# Mutations in a minibinder against a SnoaL-like domain-containing protein

The target is a SnoaL-like domain-containing protein.

Target sequence: MENIVEKFYTALKKCDGPTMASCYHKDVVFEDPAFGILKGERAKAMWLMLCESQKGKGFNVEFSDINANDKTGSAHWEAIYNFSKTGRKVHNKIDASFEFKDGLIIKHTDEFNLHKWAKQAMGIKGIFFGGMQFFKNKLQSQTNYLLDKFMA

Starting binder sequence: MKWSEFSKKEQKAMYKTMKKKGAKLLKKMEKKGISGEQVLNNPKYQKIFIKEMGADPDDDPEAHKLAIKALNGILKGDDVPAQKFLDYLD

This is the structural model for those sequences.
């Protein structure tokens, strides 16, 4: 029988944001290097925004190594896409971890190498500056601004 | 992300990072028999330098040329070429 982690990534692969959001508990906490910490409706909205922005644009997702029990889970997943601001090809590799409550995702942490992502997405600017904390802070400000606009 | 949007402290950290990474890479090139002057003046060695830096040498060649000049200037205590590079990226 499918588990909720498999349901989540199968939906992401189809750019099915509503199904992804349905996997999240109302009190979910999501975190990744690009957005920082997102809670509740903001976490759900981020996946809706991603799916809408990438639909029909060759967004490719592969996932593997799904492990889950009643309390925790993990997966490996990879995304291949063109970063819209620069048009540069990105192949990002993410390790995800999960906690569950009432059969839903209540905590979701994505870990990836932000500097490596920045090198791909921004070229020489990312090579020099993508490993610096203030670069990460500025990126998170920009991504959260876009999310704010999406939710407005 | 624009250079001008960073604080003076952040800008100083960016210069220090460029200097450190540039010096390390130039030493690596010298171990391969390629001098810093050859990198500055020869497109073939510039492509090798850019690839060793981890960038695609065919991507924005003008940015790469300015980056090499910026690193050379920083190592000599001249910040003007670095300012031109950052202005180009803005």
């Amino acid at each position: 029988m499918e588990n909720i982690v498999e349901k989540f990534y199968t939906a992401l692969k189809k750019c099915d944001g509503p199904t992804m959001a349905s996997c999240y508990h109302k009190d979910v906490v999501f975190e990744d290097p690009a957005f920082g910490i997102l809670k509740g409706e903001r976490a759900k909205a981020m996946w809706l925004m991603l799916c809408e922005s990438q639909k029909g644009k060759g967004f490719n997702v592969e996932f593997s190594d799904i492990n889950a029990n009643d309390k925790t889970g993990s997966a490996h997943w990879e995304a291949i896409y063109n970063f819209s601001k620069t048009g540069r090809k990105v192949h990002n590799k993410i390790d995800a971890s999960f906690e569950f409550k009432d059969g839903l995702i209540i905590k979701h942490t994505d870990e990836f190498n932000l500097h490596k992502w920045a090198k791909q997405a921004m070229g020489i600017k990312g090579i020099f500056f993508g490993g610096m904390q203030f670069f990460k802070n500025k990126l998170q400000s920009q991504t959260n601004y876009l999310l704010d606009k999406f939710m407005a | 992300m624009k250079w001008s949007e960073f604080s003076k402290k952040e800008q100083k950290a960016m210069y220090k990072t460029m200097k450190k990474k540039g010096a390390k890479l130039l030493k690596k090139m010298e171990k391969k028999g390629i001098s810093g002057e050859q990198v500055l003046n020869n497109p073939k060695y510039q492509k090798i330098f850019i690839k060793e830096m981890g960038a695609d040498p065919d991507d924005d060649p003008e940015a790469h040329k300015l980056a090499i000049k910026a690193l050379n200037g920083i190592l000599k205590g001249d910040d003007v070429p670095a300012q031109k590079f950052l202005d180009y990226l803005d």

All structures and outcomes here are computed, and none is confirmed by experiment.

## 1. Mutant F6V

Introduced into the starting binder, F6V produces a loss in predicted binding. In this first parent, the loop residue Phe6 lies against target Phe134 and Lys138. The mutant cannot be placed reliably on the target, so its contacts are unknown, though valine may be too short to replace the ring. Phe6 stays.

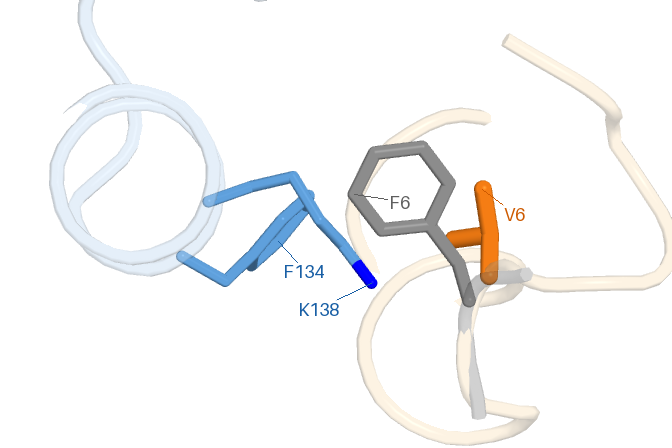
F6V laid onto the parent's pose, with the old side chain gray, the new one orange, and target Phe134 and Lys138 blue. Each close-up shows one of several predicted models, with close polar atoms joined by dashes; some don't hold up in repeat predictions, and the text doesn't count them.

## 2. Mutant F6I

The predicted outcome of F6I for target engagement is a large loss. Again no dependable binding geometry emerges. Valine and isoleucine are both hydrophobic and β-branched, which suggests that target Phe134 and Lys138 favor a flat ring over hydrophobicity alone. The parent is unchanged.

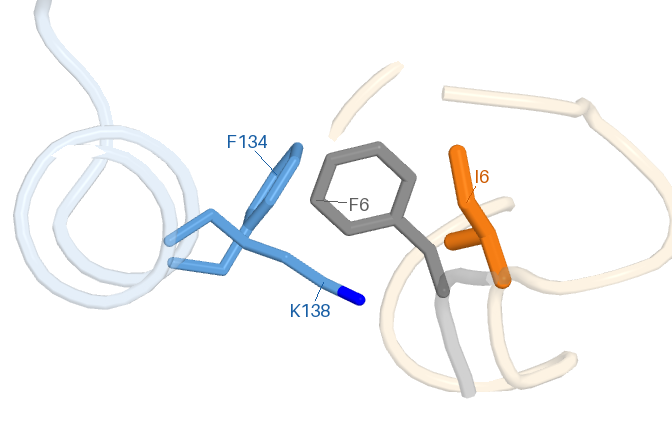
F6I beside target Phe134 and Lys138.

## 3. Mutant G22L

The G22L mutant is predicted to bind better and becomes the parent. Gly22, in the binder's first helix, has no consistent contact with the target, whereas leucine reaches target Phe128. Covering more of that ring with nonpolar surface probably accounts for the gain.

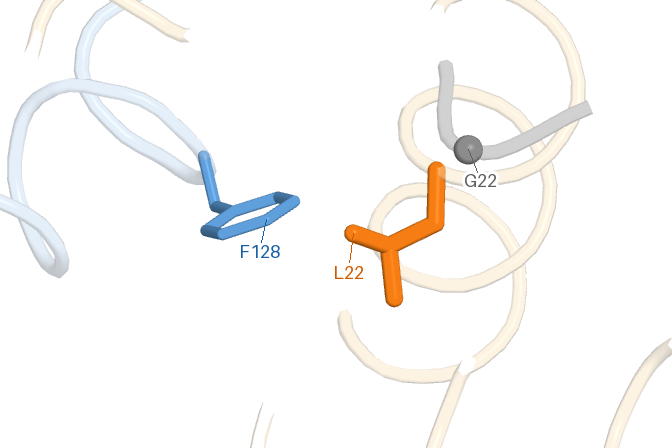
G22L beside target Phe128.

## 4. Mutant M14F

Placed in the parent, M14F produces a large loss in predicted binding. Met14, in helix 1, rests against target Phe129 and Phe134. Phenylalanine keeps Phe129 but exchanges Phe134 for target Phe128 and Met132. Binder Met1 and Lys21 also lose their packing against target Gln142 and Phe128, respectively. A rigid ring seems to fit poorly where flexible methionine can adapt, and Met14 stays.

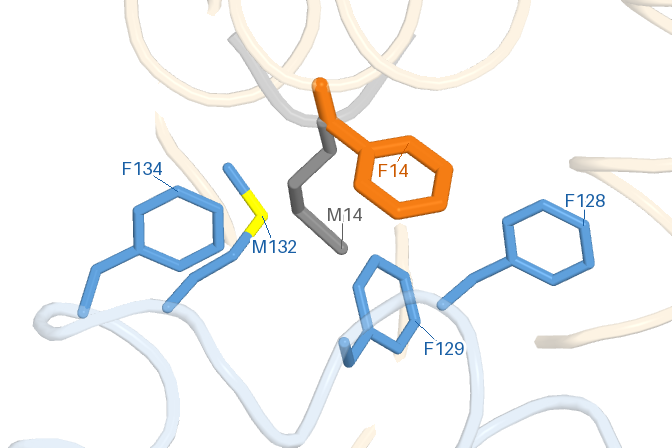
M14F with target Phe128, Phe129, Met132 and Phe134.

## 5. Mutant F85L

The computed outcome of F85L is an improvement in binding, and the mutation is carried forward. Phe85, in helix 5, touches target Ile124 and Phe128, while leucine keeps only Phe128. Binder His64 now meets Ile124 and binder Leu89 meets Phe128, although binder Lys21 loses its hydrogen bond to the backbone of target Ile127. The smaller side chain may let its neighbors settle closer.

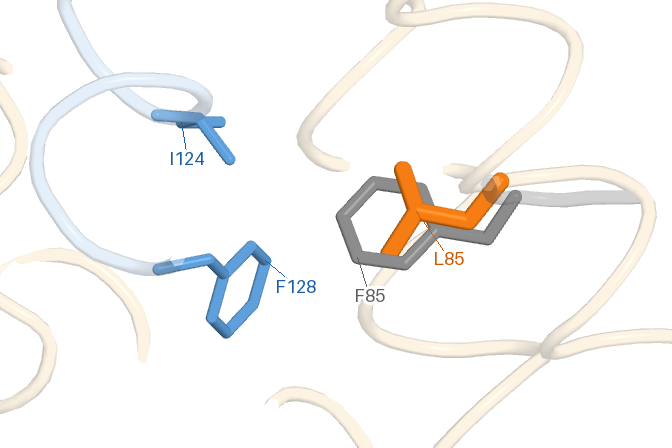
F85L with target Ile124 and Phe128.

## 6. Mutant E10Q

The E10Q mutant is expected to bind about as well as the parent and is not adopted. Glutamate and glutamine both lie against target Phe134 from helix 1. Their shared shape appears to matter more there than the charge.

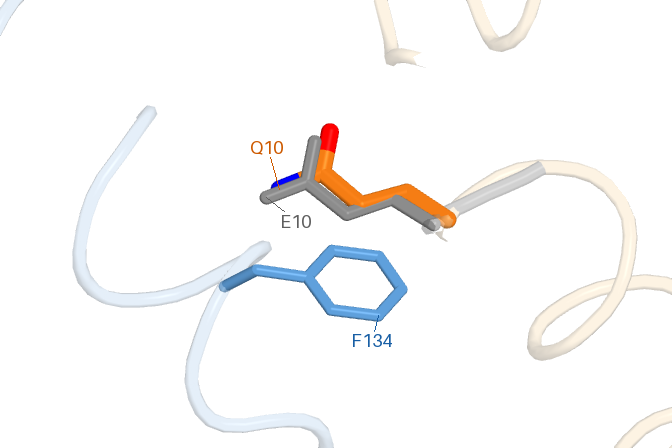
E10Q beside target Phe134.

## 7. Mutant L22N

Introduced into the parent, L22N weakens predicted binding. Leu22 sits against target Phe128, which the polar asparagine only grazes. Binder Leu85 and Leu89 also leave that ring, and binder His64 leaves target Ile124. New hydrogen bonds from binder Glu5 and the Met1 backbone to target Gln142 apparently cannot offset the loosened hydrophobic cluster. Leu22 stays.

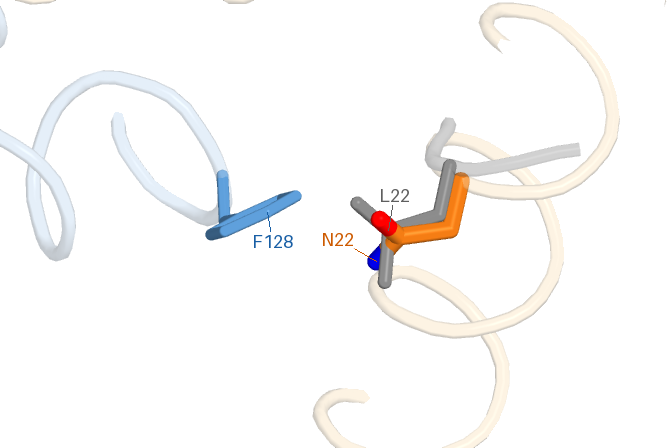
L22N beside target Phe128.

## 8. Mutant W3I

For modelled engagement of the target, W3I is a large improvement, and this mutant becomes the parent. The binder's loop residue Trp3 finds no stable partner on the target, but isoleucine nestles against target Phe129. Hydrogen bonds also form from binder Glu5 to target Gln142, and from binder Lys21 to the target backbone at Ile127 and Phe128. The compact side chain plausibly seats the whole region better.

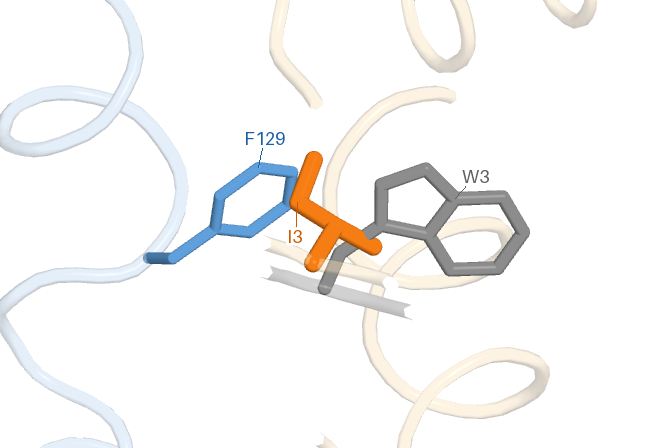
W3I beside target Phe129.

## 9. Mutant E5D

The E5D mutant shows neither gain nor loss in predicted binding. This loop position keeps its backbone hydrogen bond to target Lys138, but the shorter aspartate gives up the bond to target Gln142, which therefore seems to contribute little. Glu5 remains.

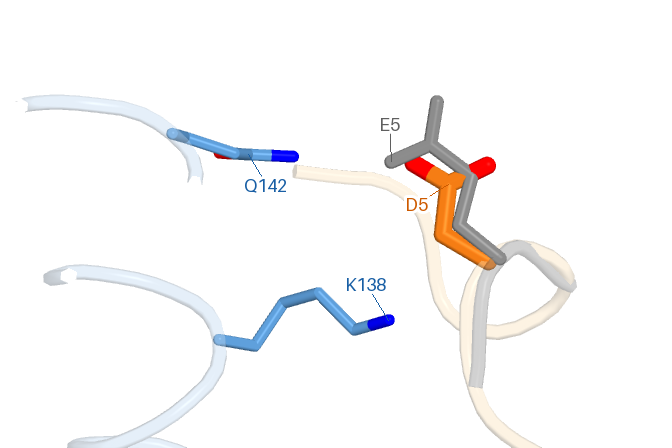
E5D with target Lys138 and Gln142.

## 10. Mutant E10W

In the parent, E10W produces a steep fall in predicted binding and is discarded. Tryptophan contacts target Phe134, as glutamate does. However, binder Glu5 loses its hydrogen bonds to target Lys138 and Gln142, and binder Phe6 parts from target Phe135. The bulky indole probably displaces the binder's N-terminal loop.

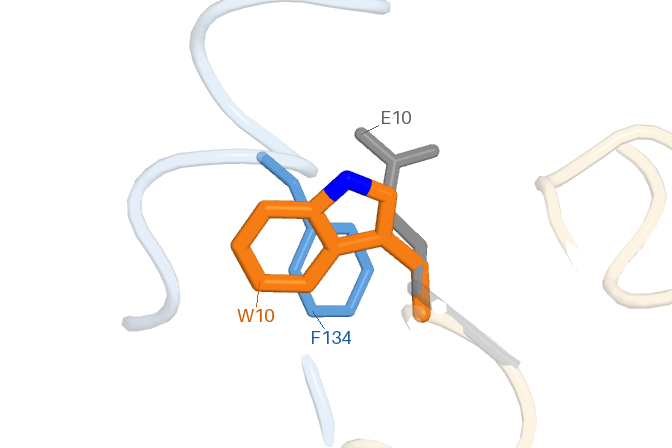
E10W beside target Phe134.

## 11. Mutant H64L

The predicted outcome of H64L is essentially no change in binding. Either side chain reaches target Ile124 from helix 4, so greater hydrophobicity seems to add little here. Binder Met14 gains contact with target Met132, while binder Lys21 loses its hydrogen bond to the target Phe128 backbone. His64 is retained.

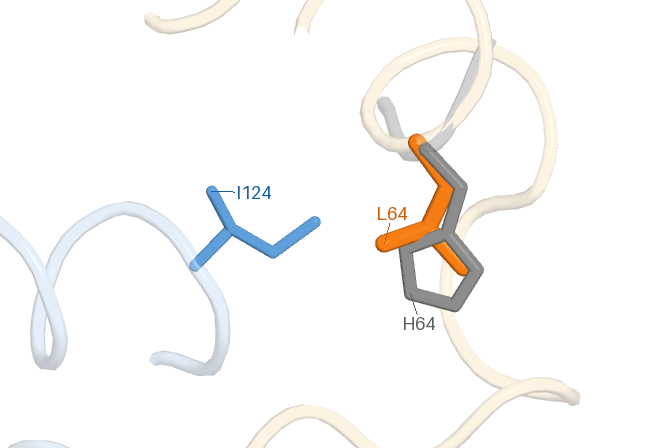
H64L beside target Ile124.

## 12. Mutant M14Y

The M14Y mutant is predicted to bind far worse and is dropped. Tyrosine keeps methionine's contacts with target Phe129 and Phe134, adds target Met132, and hydrogen-bonds to the target Phe135 backbone. Yet binder Phe6 separates from Phe134, and binder Glu5 loses its bonds to target Lys138 and Gln142. As with M14F, an aromatic ring appears to make its own contacts at its neighbors' expense.

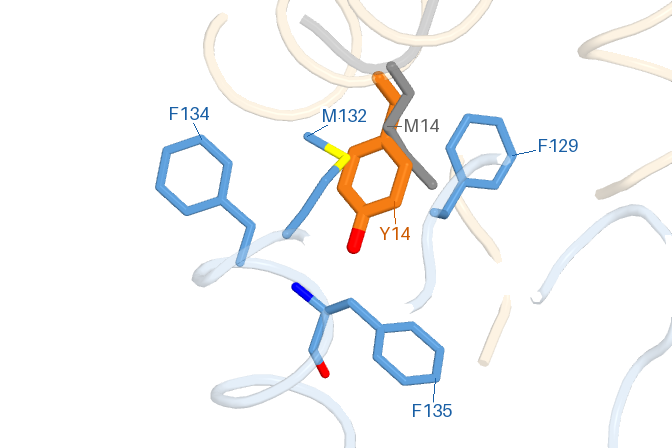
M14Y with target Phe129, Met132, Phe134 and Phe135.

## 13. Mutant A63G

Introduced into the parent, A63G produces no net change in computed binding. Alanine and glycine alike only brush target Ile124 from helix 4, suggesting a peripheral position. Binder Met1 picks up target Met122, and binder Leu89 trades packing against target Phe128 for target Lys125. Ala63 stays.

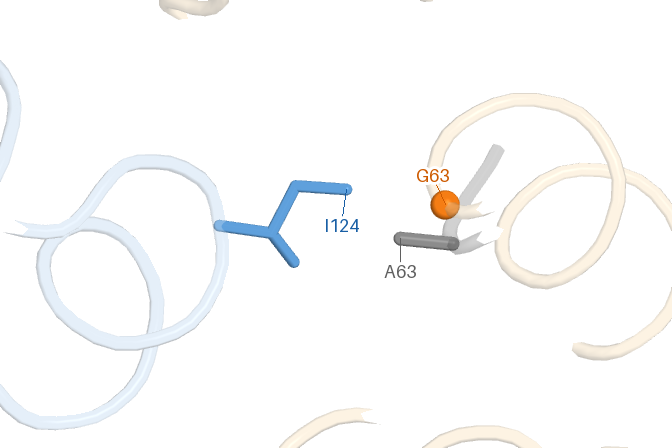
A63G beside target Ile124.

## 14. Mutant L75S

For predicted engagement, L75S makes little difference. Neither residue at this helix 4 position contacts the target consistently. Elsewhere, target Arg88 gains packing from binder Asp59 and a salt bridge from binder Asp60, while binder Leu89 leaves target Phe128. These shifts may cancel or simply be minor. Leu75 remains.

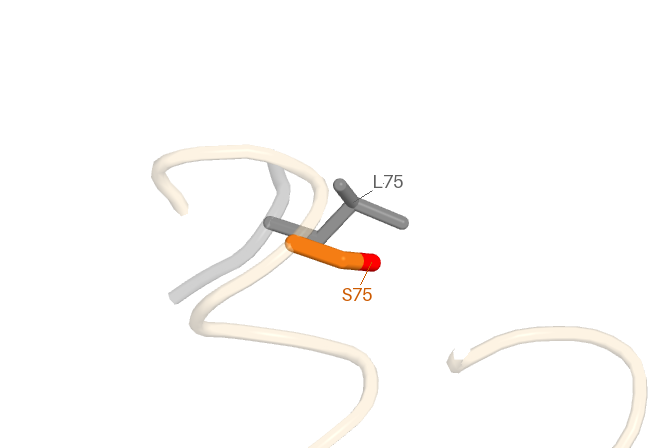
L75S, with no target residue near enough to be drawn.

## 15. Mutant E10Q

The E10Q mutant, now made in a parent carrying Ile3, again neither gains nor loses predicted affinity. Contact with target Phe134 persists, supporting the inference that the charge is dispensable. The parent keeps Glu10.

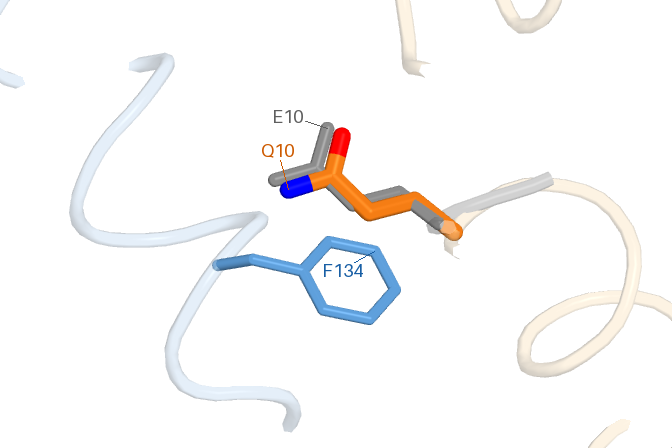
E10Q next to target Phe134.

## 16. Mutant M18G

Placed in the parent, M18G produces a loss in expected binding. Met18, in helix 1, spans target Phe128 and Phe129, which glycine scarcely reaches. Binder Leu85 and Leu89 also lose Phe128, though binder Asp60 gains a salt bridge to target Arg88. Removing the side chain likely hollows out the hydrophobic cluster and may loosen the helix. Met18 stays.

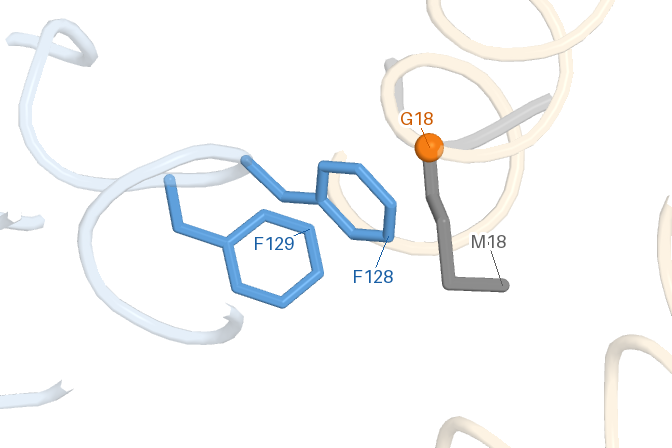
M18G with target Phe128 and Phe129.

## 17. Mutant L86F

The modelled outcome of L86F is about the same binding as the parent's. Both side chains meet target Phe129 from helix 5, so the site appears to accommodate either shape. Binder Lys21 loses its hydrogen bond to the target Phe128 backbone without evident cost. Leu86 is retained.

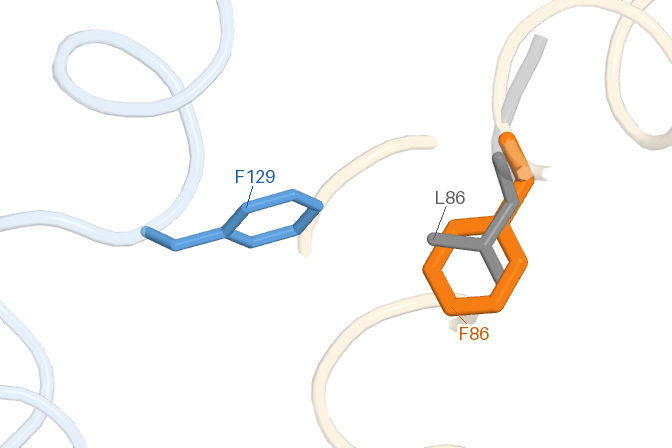
L86F beside target Phe129.

## The resulting design

The best design carries W3I, G22L and F85L. Its interface is modelled with confidence, and it is predicted to bind far better than the starting binder.

Final sequence: MKISEFSKKEQKAMYKTMKKKLAKLLKKMEKKGISGEQVLNNPKYQKIFIKEMGADPDDDPEAHKLAIKALNGILKGDDVPAQKLLDYLD

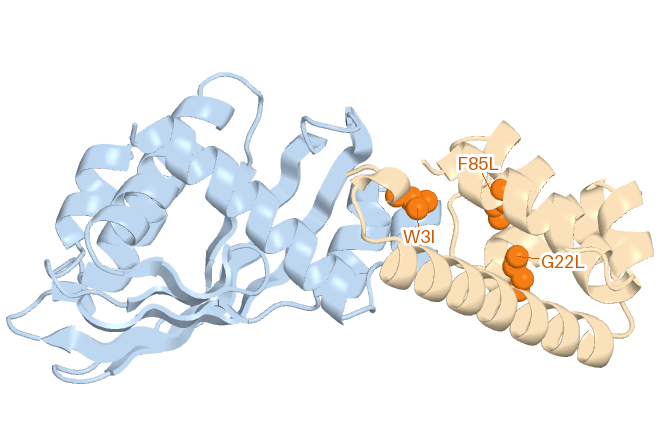
The whole final complex, with the target pale blue, the binder pale orange, and side chains that differ from the start as orange spheres.

## What the target favors in a binder

The predictions favor well-fitted nonpolar coverage of the target's helical patch of Ile124, Phe128, Phe129 and Phe134. On the binder, that means isoleucine at position 3 against Phe129, leucines at 22 and 85 against Phe128, and methionine at 18 spanning both rings. Target Phe134 is best served by an aromatic ring at binder position 6 and a flexible methionine at 14.

The polar features tested appear less decisive: the charge at binder position 10 and the hydrogen bond from position 5 to target Gln142 can each be removed with little predicted effect. Binder positions 63, 64, 75 and 86 tolerate the mutations tried.

The predictions disfavor β-branched residues at binder position 6, tryptophan at 3 or 10, aromatic rings at 14, glycine at 18, and glycine or asparagine at 22. They reward side chains that reach the hydrophobic patch while leaving the binder's N-terminal loop and the packing around target Phe128 in place.